The starting design is an 86-residue minibinder that lays two helices against a Bacillota protein containing a resolvase/invertase-type recombinase catalytic domain. Every structure and binding outcome described here comes from prediction, and nothing has been measured.

Target sequence: MRTVWLYSRSGRQSLSELSAQMTDLLEEAERRGYIVVGTSQDRHSGNSIHRVGLKLMVGEVRRGNAHIVMVWDLSRLSRDNSTLIRILNFLQDHGAVLVTAGTDLRYELSIRGVELPLRKRAAQKGRDVPW

Starting design: QNPFENMTPEEKKKEAKEDIKRIKRNLKKIAKKVEKIKELYEEIKKAKNEEEREEKLKELFETAQRAVLYAVVSLPFAEDLIELFQ

In silico complex, binder last:
Amino acid sequence: MRTVWLYSRSGRQSLSELSAQMTDLLEEAERRGYIVVGTSQDRHSGNSIHRVGLKLMVGEVRRGNAHIVMVWDLSRLSRDNSTLIRILNFLQDHGAVLVTAGTDLRYELSIRGVELPLRKRAAQKGRDVPW
Amino acid sequence: QNPFENMTPEEKKKEAKEDIKRIKRNLKKIAKKVEKIKELYEEIKKAKNEEEREEKLKELFETAQRAVLYAVVSLPFAEDLIELFQ
């Protein structure tokens, strides 16, 4: 049985869209038999203080309490591929697995031009990321 | 501030119908969880040994937690409805 942290993010002002995304994640986690250890969410504002939900996820992964992070698609983590790679490297470094509920992860990595994280791409993770 | 101020009447109607549908879906999931809790309660009373009892108690807690999560994620849909009709 695997533990999962559910993370959602929306660029819209209404919380209902975040909740719709979270509802879909809860249903997918149930379908997969995951134990939900927590949830968090962020509203897009373009500044780092609005990423409290991401920091909560990072903290639980770092503590070893969450072995899976599930999002709807990769854009929920970041629309910027450089930042996305840093998050993916963080997860890999802590033995956590990313799952995308809305699409095949391999497909998303392919269309975004993102390969499995390399240590070289992660060289800046401790200096440039907000966690 | 009302995030729906710039929506047309038709857009508001669509949003309201979607909010209602999502609440209804989640209420059905909560109802299923409540029925499972009732079943687990009876199974706990009939547990053969402490190990079986503890397994059922864990399952009961996880079922209740899931019901609470569905309830919590439903609140913004209700808030939308209130704002759409203001």

Binder helix 2 runs along a target helix, from Asp80 beside target Ser14 and Ser16, through Pro76, Phe77, Val73, Tyr70 and Leu69, to Arg66 beside target Glu30. Binder helix 1 adds salt bridges from Arg25, Lys29 and Lys33 to target Glu27 and Glu30. Each step makes one or more swaps in the parent, the best design so far, and is judged against it.

## Step 1: Positions 4, 19 and 25

F4Y/D19N/R25Q alters loop residue Phe4, which grazes target Ser14, and helix 1 residues Asp19, which grazes target Ser16, and Arg25, which pairs with target Glu27. Predicted binding is essentially unchanged, so the parent stays. Gln25 loses the salt bridge, but Tyr4 hydrogen-bonds to target Ser14 and binder Arg22 pairs with target Asp24, perhaps compensating.

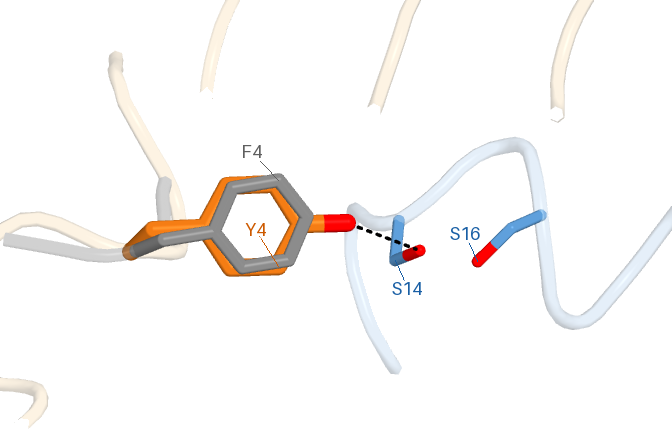
F4Y beside target Ser14 and Ser16, with the old side chain gray, the new one orange and target residues blue. These views use one predicted model apiece and draw its polar contacts as dashes; the text follows the consensus of the predictions, so the two can differ.

## Step 2: Positions 33, 68 and 77

Before K33Y/V68T/F77Y, Lys33 pairs with target Glu30, Val68 has no steady contact, and Phe77 rests on target Ser16, Ser19 and Ala20. Predicted binding is greatly reduced, and no reliable complex emerges. Losing the lysine's charge or making position 68 polar could matter, but the swaps cannot be separated.

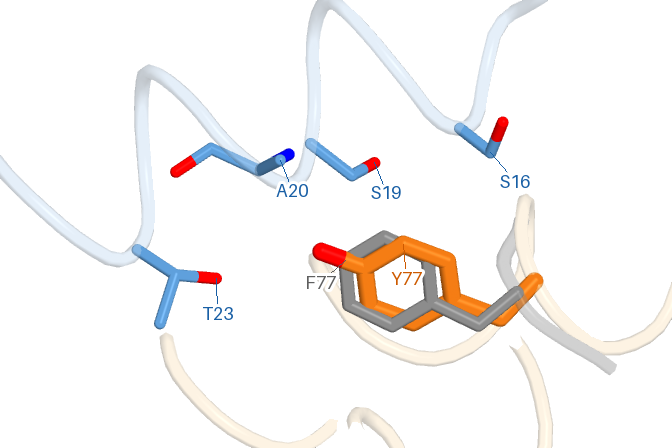
F77Y near target Ser16, Ser19, Ala20 and Thr23.

## Step 3: Positions 4, 76 and 77

F4Y/P76A/F77K changes Phe4, near target Ser14, along with Pro76, which lies against target Leu15 and Ser19, and its neighbour Phe77. The result is sharply reduced predicted binding, with no dependable placement. A flexible, charged lysine is plausibly a poor substitute for a flat ring over target Ala20.

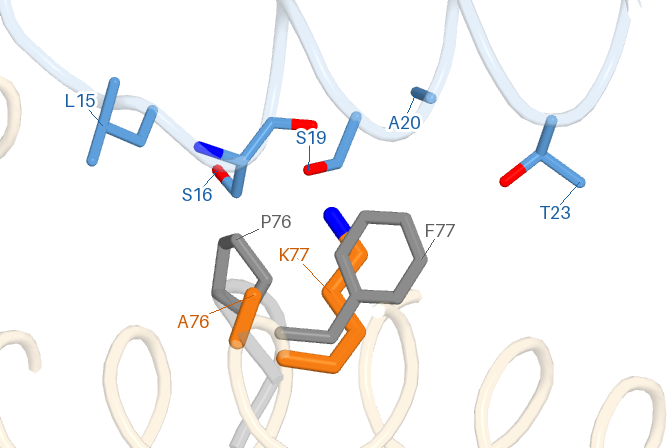
F77K and P76A laid onto the parent's pose, near target Leu15, Ser16, Ser19 and Ala20.

## Step 4: Positions 22, 76 and 77

R22H/P76G/F77R replaces the same helix 2 pair and Arg22, which touches target Ala20. Predicted binding is heavily reduced, and the binder's position is uncertain. Exchanging the ring at 77 for a charge is again a suspect, though it is not tested alone.

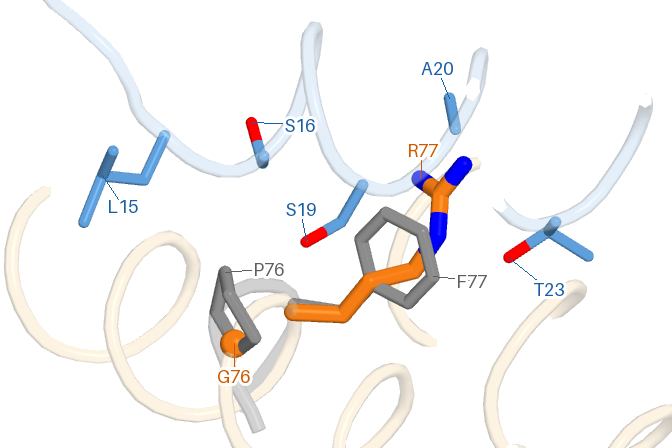
F77R and P76G laid onto the parent's pose, near target Leu15, Ser16, Ser19 and Ala20.

## Step 5: Positions 62, 66 and 73

E62N/R66I/V73A lies entirely in helix 2. Glu62 brushes target Ile35, Arg66 engages target Glu30 and the Tyr34 backbone, and Val73 contacts target Met22 and Leu26. Predicted binding is improved, and this variant becomes the parent.

Asn62 stays peripheral, Ile66 packs against target Val36, and Ala73 retains the hydrogen bond from its backbone to target Ser19. Smaller side chains may let the helix settle better, but the contacts explain little, since binder Lys29 and Asp80 also lose polar links.

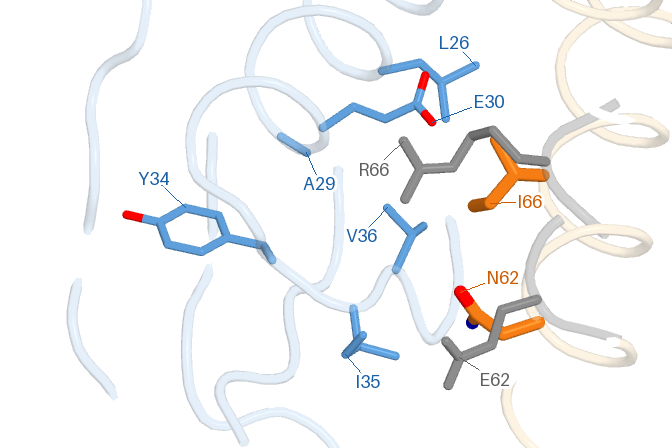
R66I and E62N near target Glu30, Tyr34, Ile35 and Val36.

## Step 6: Position 58

K58I changes a helix 2 lysine with no steady target contact. Predicted binding is reduced. Ile58 makes no lasting contact either, so the cause is presumably indirect, perhaps within the binder's own helix.

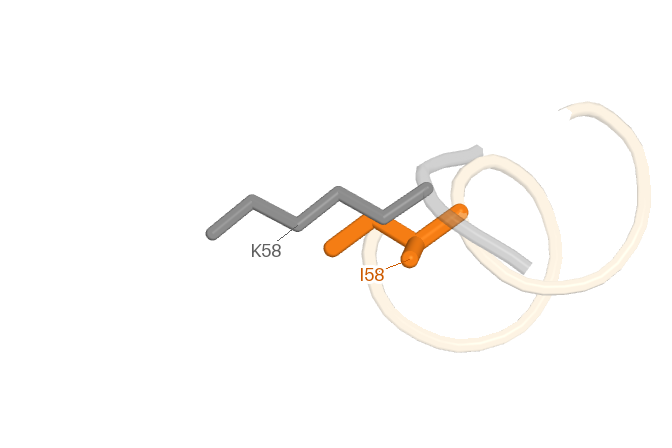
K58I, with no target residue near enough to draw.

## Step 7: Positions 22, 25 and 66

In the parent, Arg22 and Arg25 pair with target Asp24 and Glu27, and Ile66 touches target Val36. With R22D/R25E/I66R, predicted binding is severely reduced and no trustworthy complex forms. The starting design accommodates Arg66, so the likelier problem is placing acids opposite the target's acids.

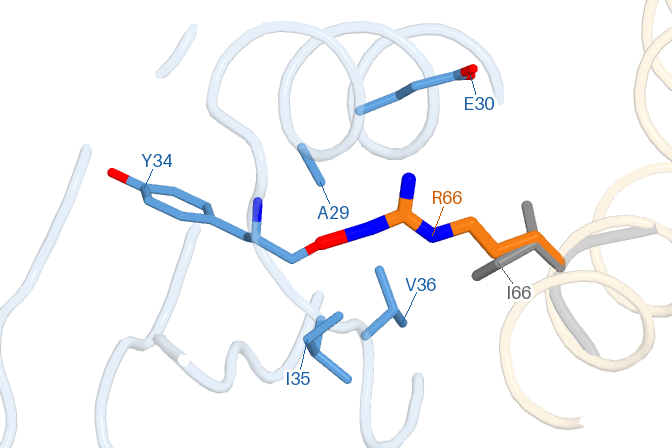
I66R near target Glu30, Tyr34, Ile35 and Val36.

## Step 8: Positions 29, 33 and 69

K29R/K33L/L69M affects Lys29, lying against target Glu27, Lys33, paired with target Glu30, and Leu69, packed on target Leu26 and Thr39. Predicted binding is much reduced. Arg29 pairs with both glutamates and Met69 additionally reaches target Val36, but Leu33 disengages, Ile66 leaves target Val36, and Tyr70 loses its hydrogen bond to target Glu30. These losses may outweigh the gains.

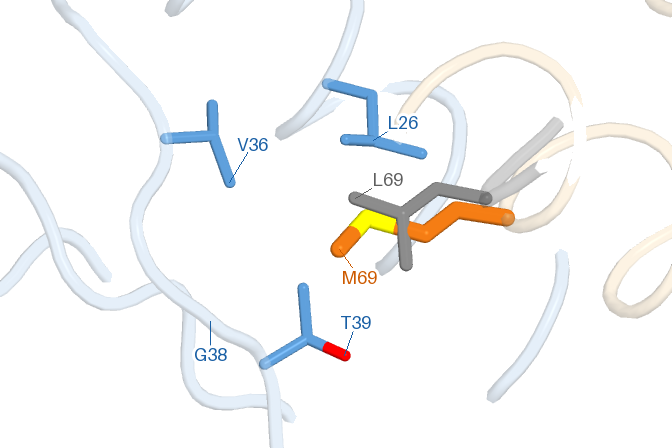
L69M among target Leu26, Val36, Gly38 and Thr39.

## Step 9: Positions 29, 76 and 77

K29E/P76A/F77L replaces Lys29, beside target Glu27, and the Pro76 and Phe77 pair, which covers target Leu15, Ser16, Ser19 and Ala20. This variant has greatly reduced predicted binding and no settled position. Both repulsion between glutamates and removal of the aromatic ring could contribute.

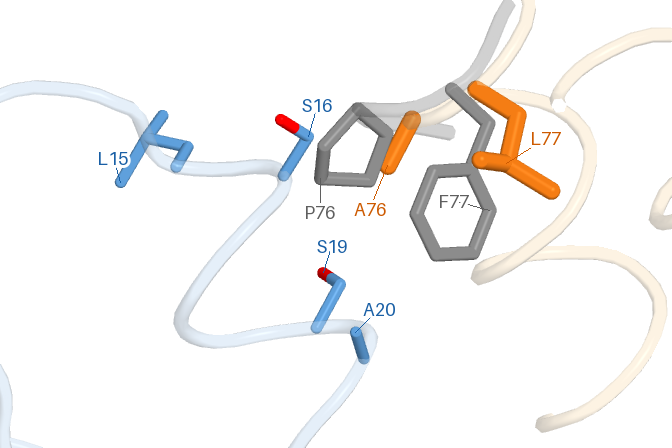
F77L and P76A laid onto the parent's pose, near target Leu15, Ser16, Ser19 and Ala20.

## Step 10: Position 76

P76G removes the proline ring that sits against target Leu15, Ser16 and Ser19. Predicted binding is greatly improved, and the swap is carried forward.

Gly76 only skims the target. Binder Asn26 now hydrogen-bonds to target Thr23, while Asp80 trades its hydrogen bond to target Ser16 for packing. Proline is rigid and lacks the amide hydrogen a regular helix needs, so removing it may let helix 2 seat better. The loss in step 4 therefore probably reflects the accompanying swaps.

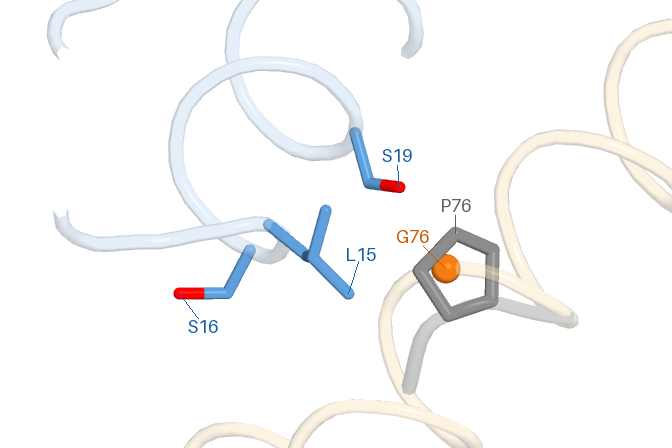
P76G facing target Leu15, Ser16 and Ser19.

## Step 11: Positions 65, 70 and 73

Q65M/Y70F/A73M changes Gln65, which skirts target Val36, Tyr70, which covers target Leu26 and Glu27 and hydrogen-bonds to Glu30, and Ala73, beside target Ser19. Predicted binding is strongly reduced. Met65 packs against target Val36 and Met73 against target Ser19 and Met22, but Phe70 lacks the bonding hydroxyl, and Asn26 releases target Thr23. The missing hydroxyl or crowding at 73 may be responsible.

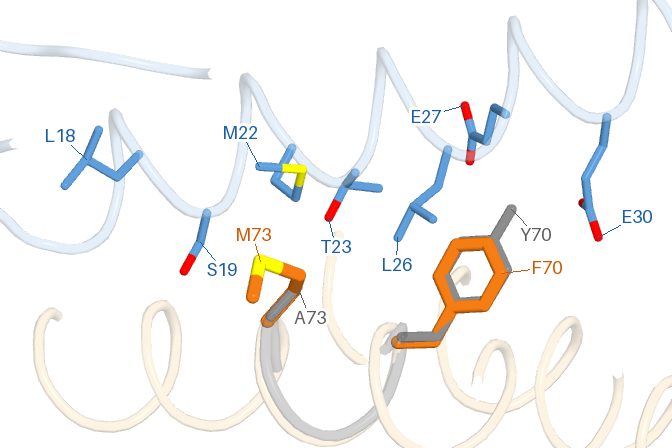
Y70F and A73M near target Ser19, Met22, Leu26, Glu27 and Glu30.

## Step 12: Position 49

N49S alters a loop asparagine without steady target contact. Predicted binding is effectively unchanged, and the parent is retained. Ser49, another small polar residue, also stays out of the interface.

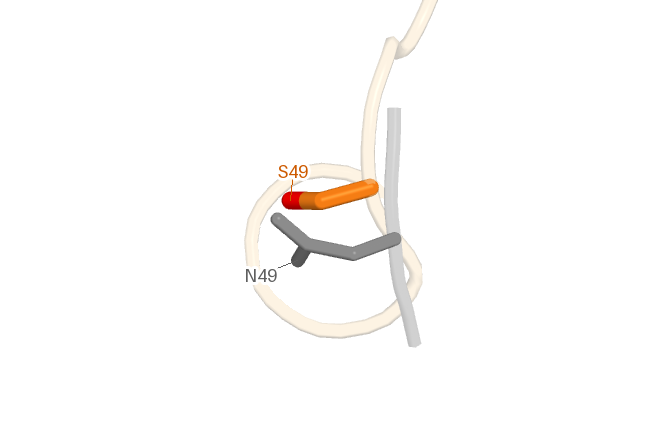
N49S, with no target residue within drawing range.

## Step 13: Positions 15, 26 and 66

E15V/N26E/I66A replaces Glu15, lightly touching target Ser14 and Ser16, Asn26, bonded to target Thr23, and Ile66, against target Val36. Predicted binding is drastically reduced, without a credible arrangement of the chains. The new glutamate may be unwelcome near the acidic target helix, although either other swap could contribute.

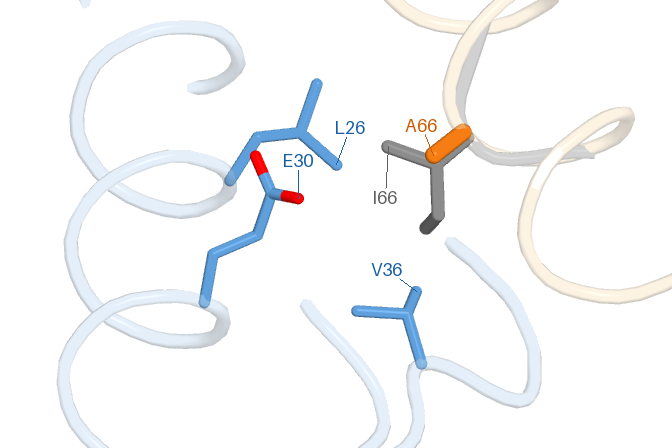
I66A laid onto the parent's pose, near target Leu26, Glu30 and Val36.

## Step 14: Position 77

F77L tests the ring over target Ser16, Ser19 and Ala20 in isolation. Predicted binding is greatly reduced. Leu77 reaches only target Ser19, and binder Ala73 loses its backbone bond to that serine, while some packing appears elsewhere. Hydrophobicity alone seems insufficient without a ring's broad face.

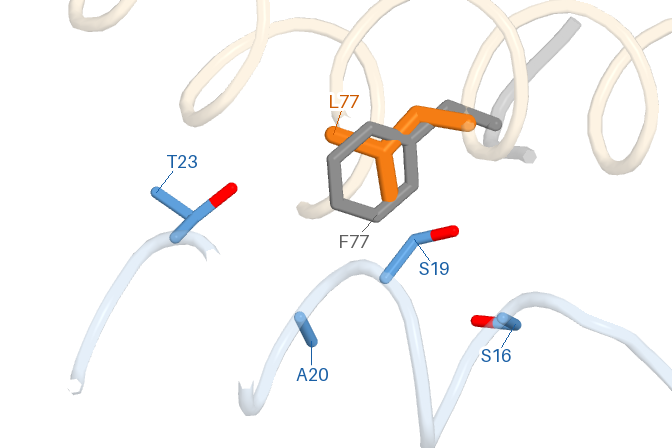
F77L near target Ser16, Ser19, Ala20 and Thr23.

## Step 15: Positions 22, 62 and 70

R22F/N62F/Y70K changes Arg22, contacting target Ala20 and Asp24, Asn62, near target Ile35 and Val36, and Tyr70, spanning target Leu26, Glu27 and Glu30. Predicted binding is sharply reduced, and the docking is unreliable. Lysine might complement the glutamates but probably cannot replace tyrosine's packing, though the new phenylalanines may share the blame.

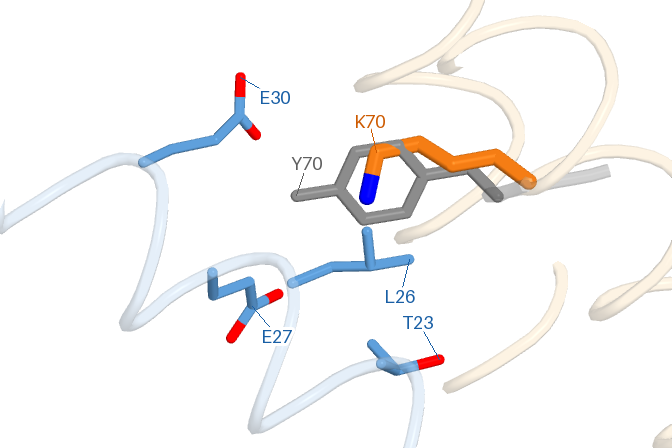
Y70K laid onto the parent's pose, near target Thr23, Leu26, Glu27 and Glu30.

## Step 16: Positions 22, 65 and 77

R22N/Q65N/F77Y revisits Arg22, paired with target Asp24, Gln65, skirting target Val36, and Phe77, over target Ser16, Ser19 and Ala20. Predicted binding remains about the same, so the parent stands. Asn22 disengages, Asn65 bonds to the backbone of target Val36, and Tyr77 preserves the ring's packing while hydrogen-bonding to target Ser19 and Ala20. Gains and losses may cancel, and Tyr77 now seems an unlikely culprit in step 2.

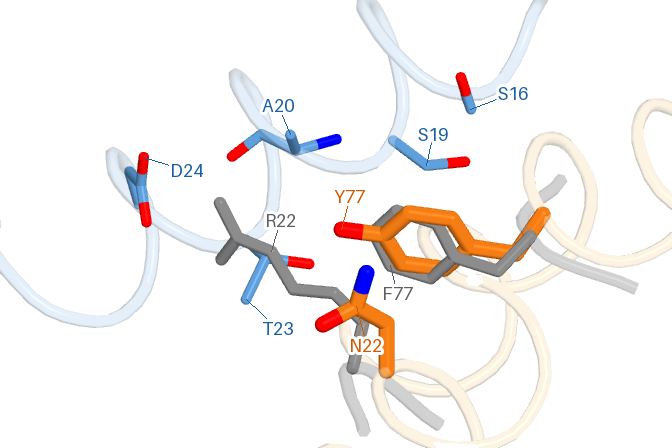
F77Y and R22N near target Ser16, Ser19, Ala20 and Asp24.

## Step 17: Position 77

F77V puts a short, branched side chain where the ring covers target Ser16, Ser19 and Ala20. Predicted binding is heavily reduced, with no convincing complex. Valine probably covers too little surface, and its branching is also less suited to a helix.

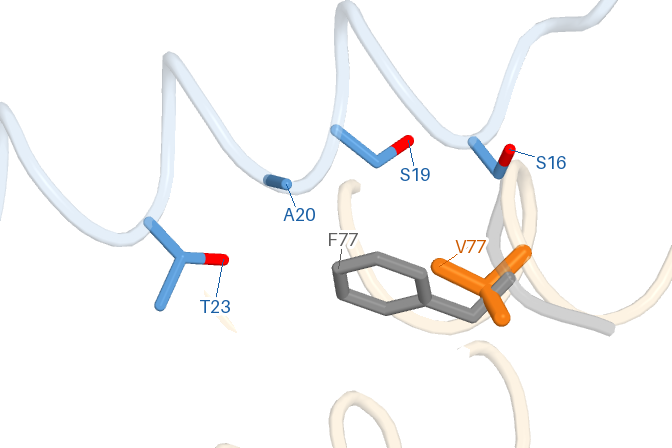
F77V near target Ser16, Ser19, Ala20 and Thr23.

## Step 18: Positions 19, 25 and 66

D19N/R25S/I66N replaces Asp19, grazing target Ser16, Arg25, paired with target Glu27, and Ile66, against target Val36. Predicted binding is improved, making this the new parent.

Ser25 gives up the salt bridge, while Asn19 and Asn66 hydrogen-bond to target Ser16 and Glu30, respectively. Binder Phe4, Leu69 and Tyr70 gain packing on target Ser14, Val36 and Thr23. Neutral amides may suit these polar partners, but no swap earns sole credit, and D19N brings no net gain in step 1's combination.

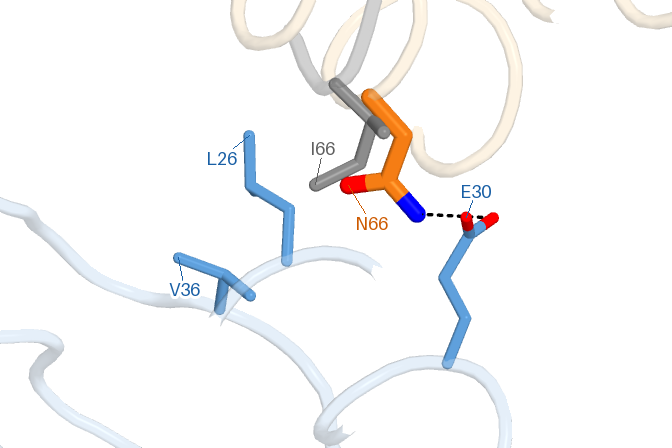
I66N near target Leu26, Glu30 and Val36.

## Step 19: Position 77

F77Y adds a hydroxyl to the ring over target Ser16, Ser19 and Ala20. Predicted binding is practically unchanged, and Phe77 stays. Tyr77 keeps that packing and bonds to the backbone of target Ala20, but binder Arg22 loses its contacts with target Ala20 and Asp24, and Asp80 its packing on target Ser16, possibly offsetting the gain.

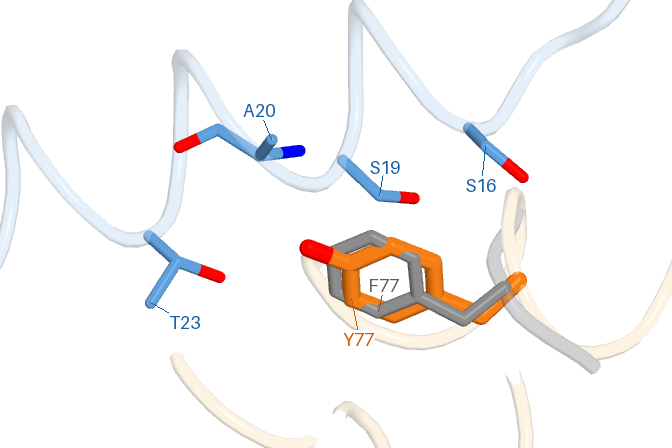
F77Y over target Ser16, Ser19, Ala20 and Thr23.

## The final design and what the target favors

The best design comes from step 18 and carries D19N/R25S/E62N/R66N/V73A/P76G. Its interface is modelled with confidence, and predicted binding is greatly improved over the start.

Final design: QNPFENMTPEEKKKEAKENIKRIKSNLKKIAKKVEKIKELYEEIKKAKNEEEREEKLKELFNTAQNAVLYAVASLGFAEDLIELFQ

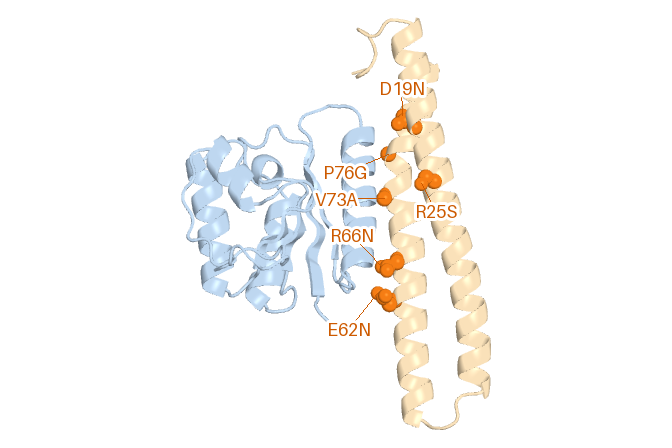
The final complex, with the target pale blue, the binder pale orange and side chains that differ from the start as orange spheres.

The predictions favor a binder helix fitted closely along the target helix. The clearest preferences are an aromatic ring at binder position 77, phenylalanine or tyrosine, over target Ser16, Ser19 and Ala20, and glycine rather than proline at 76. The backbones of Gly76, Phe77 and the small Ala73 all bond to target Ser19, and Asp80 engages target Ser14 through Ser16. Further along, the best model has Leu69 covering target Leu26 and Val36, and Tyr70 combining broad packing with a hydrogen bond to target Glu30.

Around this core, the predictions favor neutral amides at binder positions 19, 26 and 66, and lysines at 29 and 33 facing target Glu27 and Glu30, although that evidence comes from combined swaps. The salt bridge from binder Arg25 appears dispensable. They argue most directly against leucine or valine at 77 and isoleucine at 58, and more tentatively against a charge at 77, bulk at 73, replacing Tyr70, or new acids facing the target's acidic residues.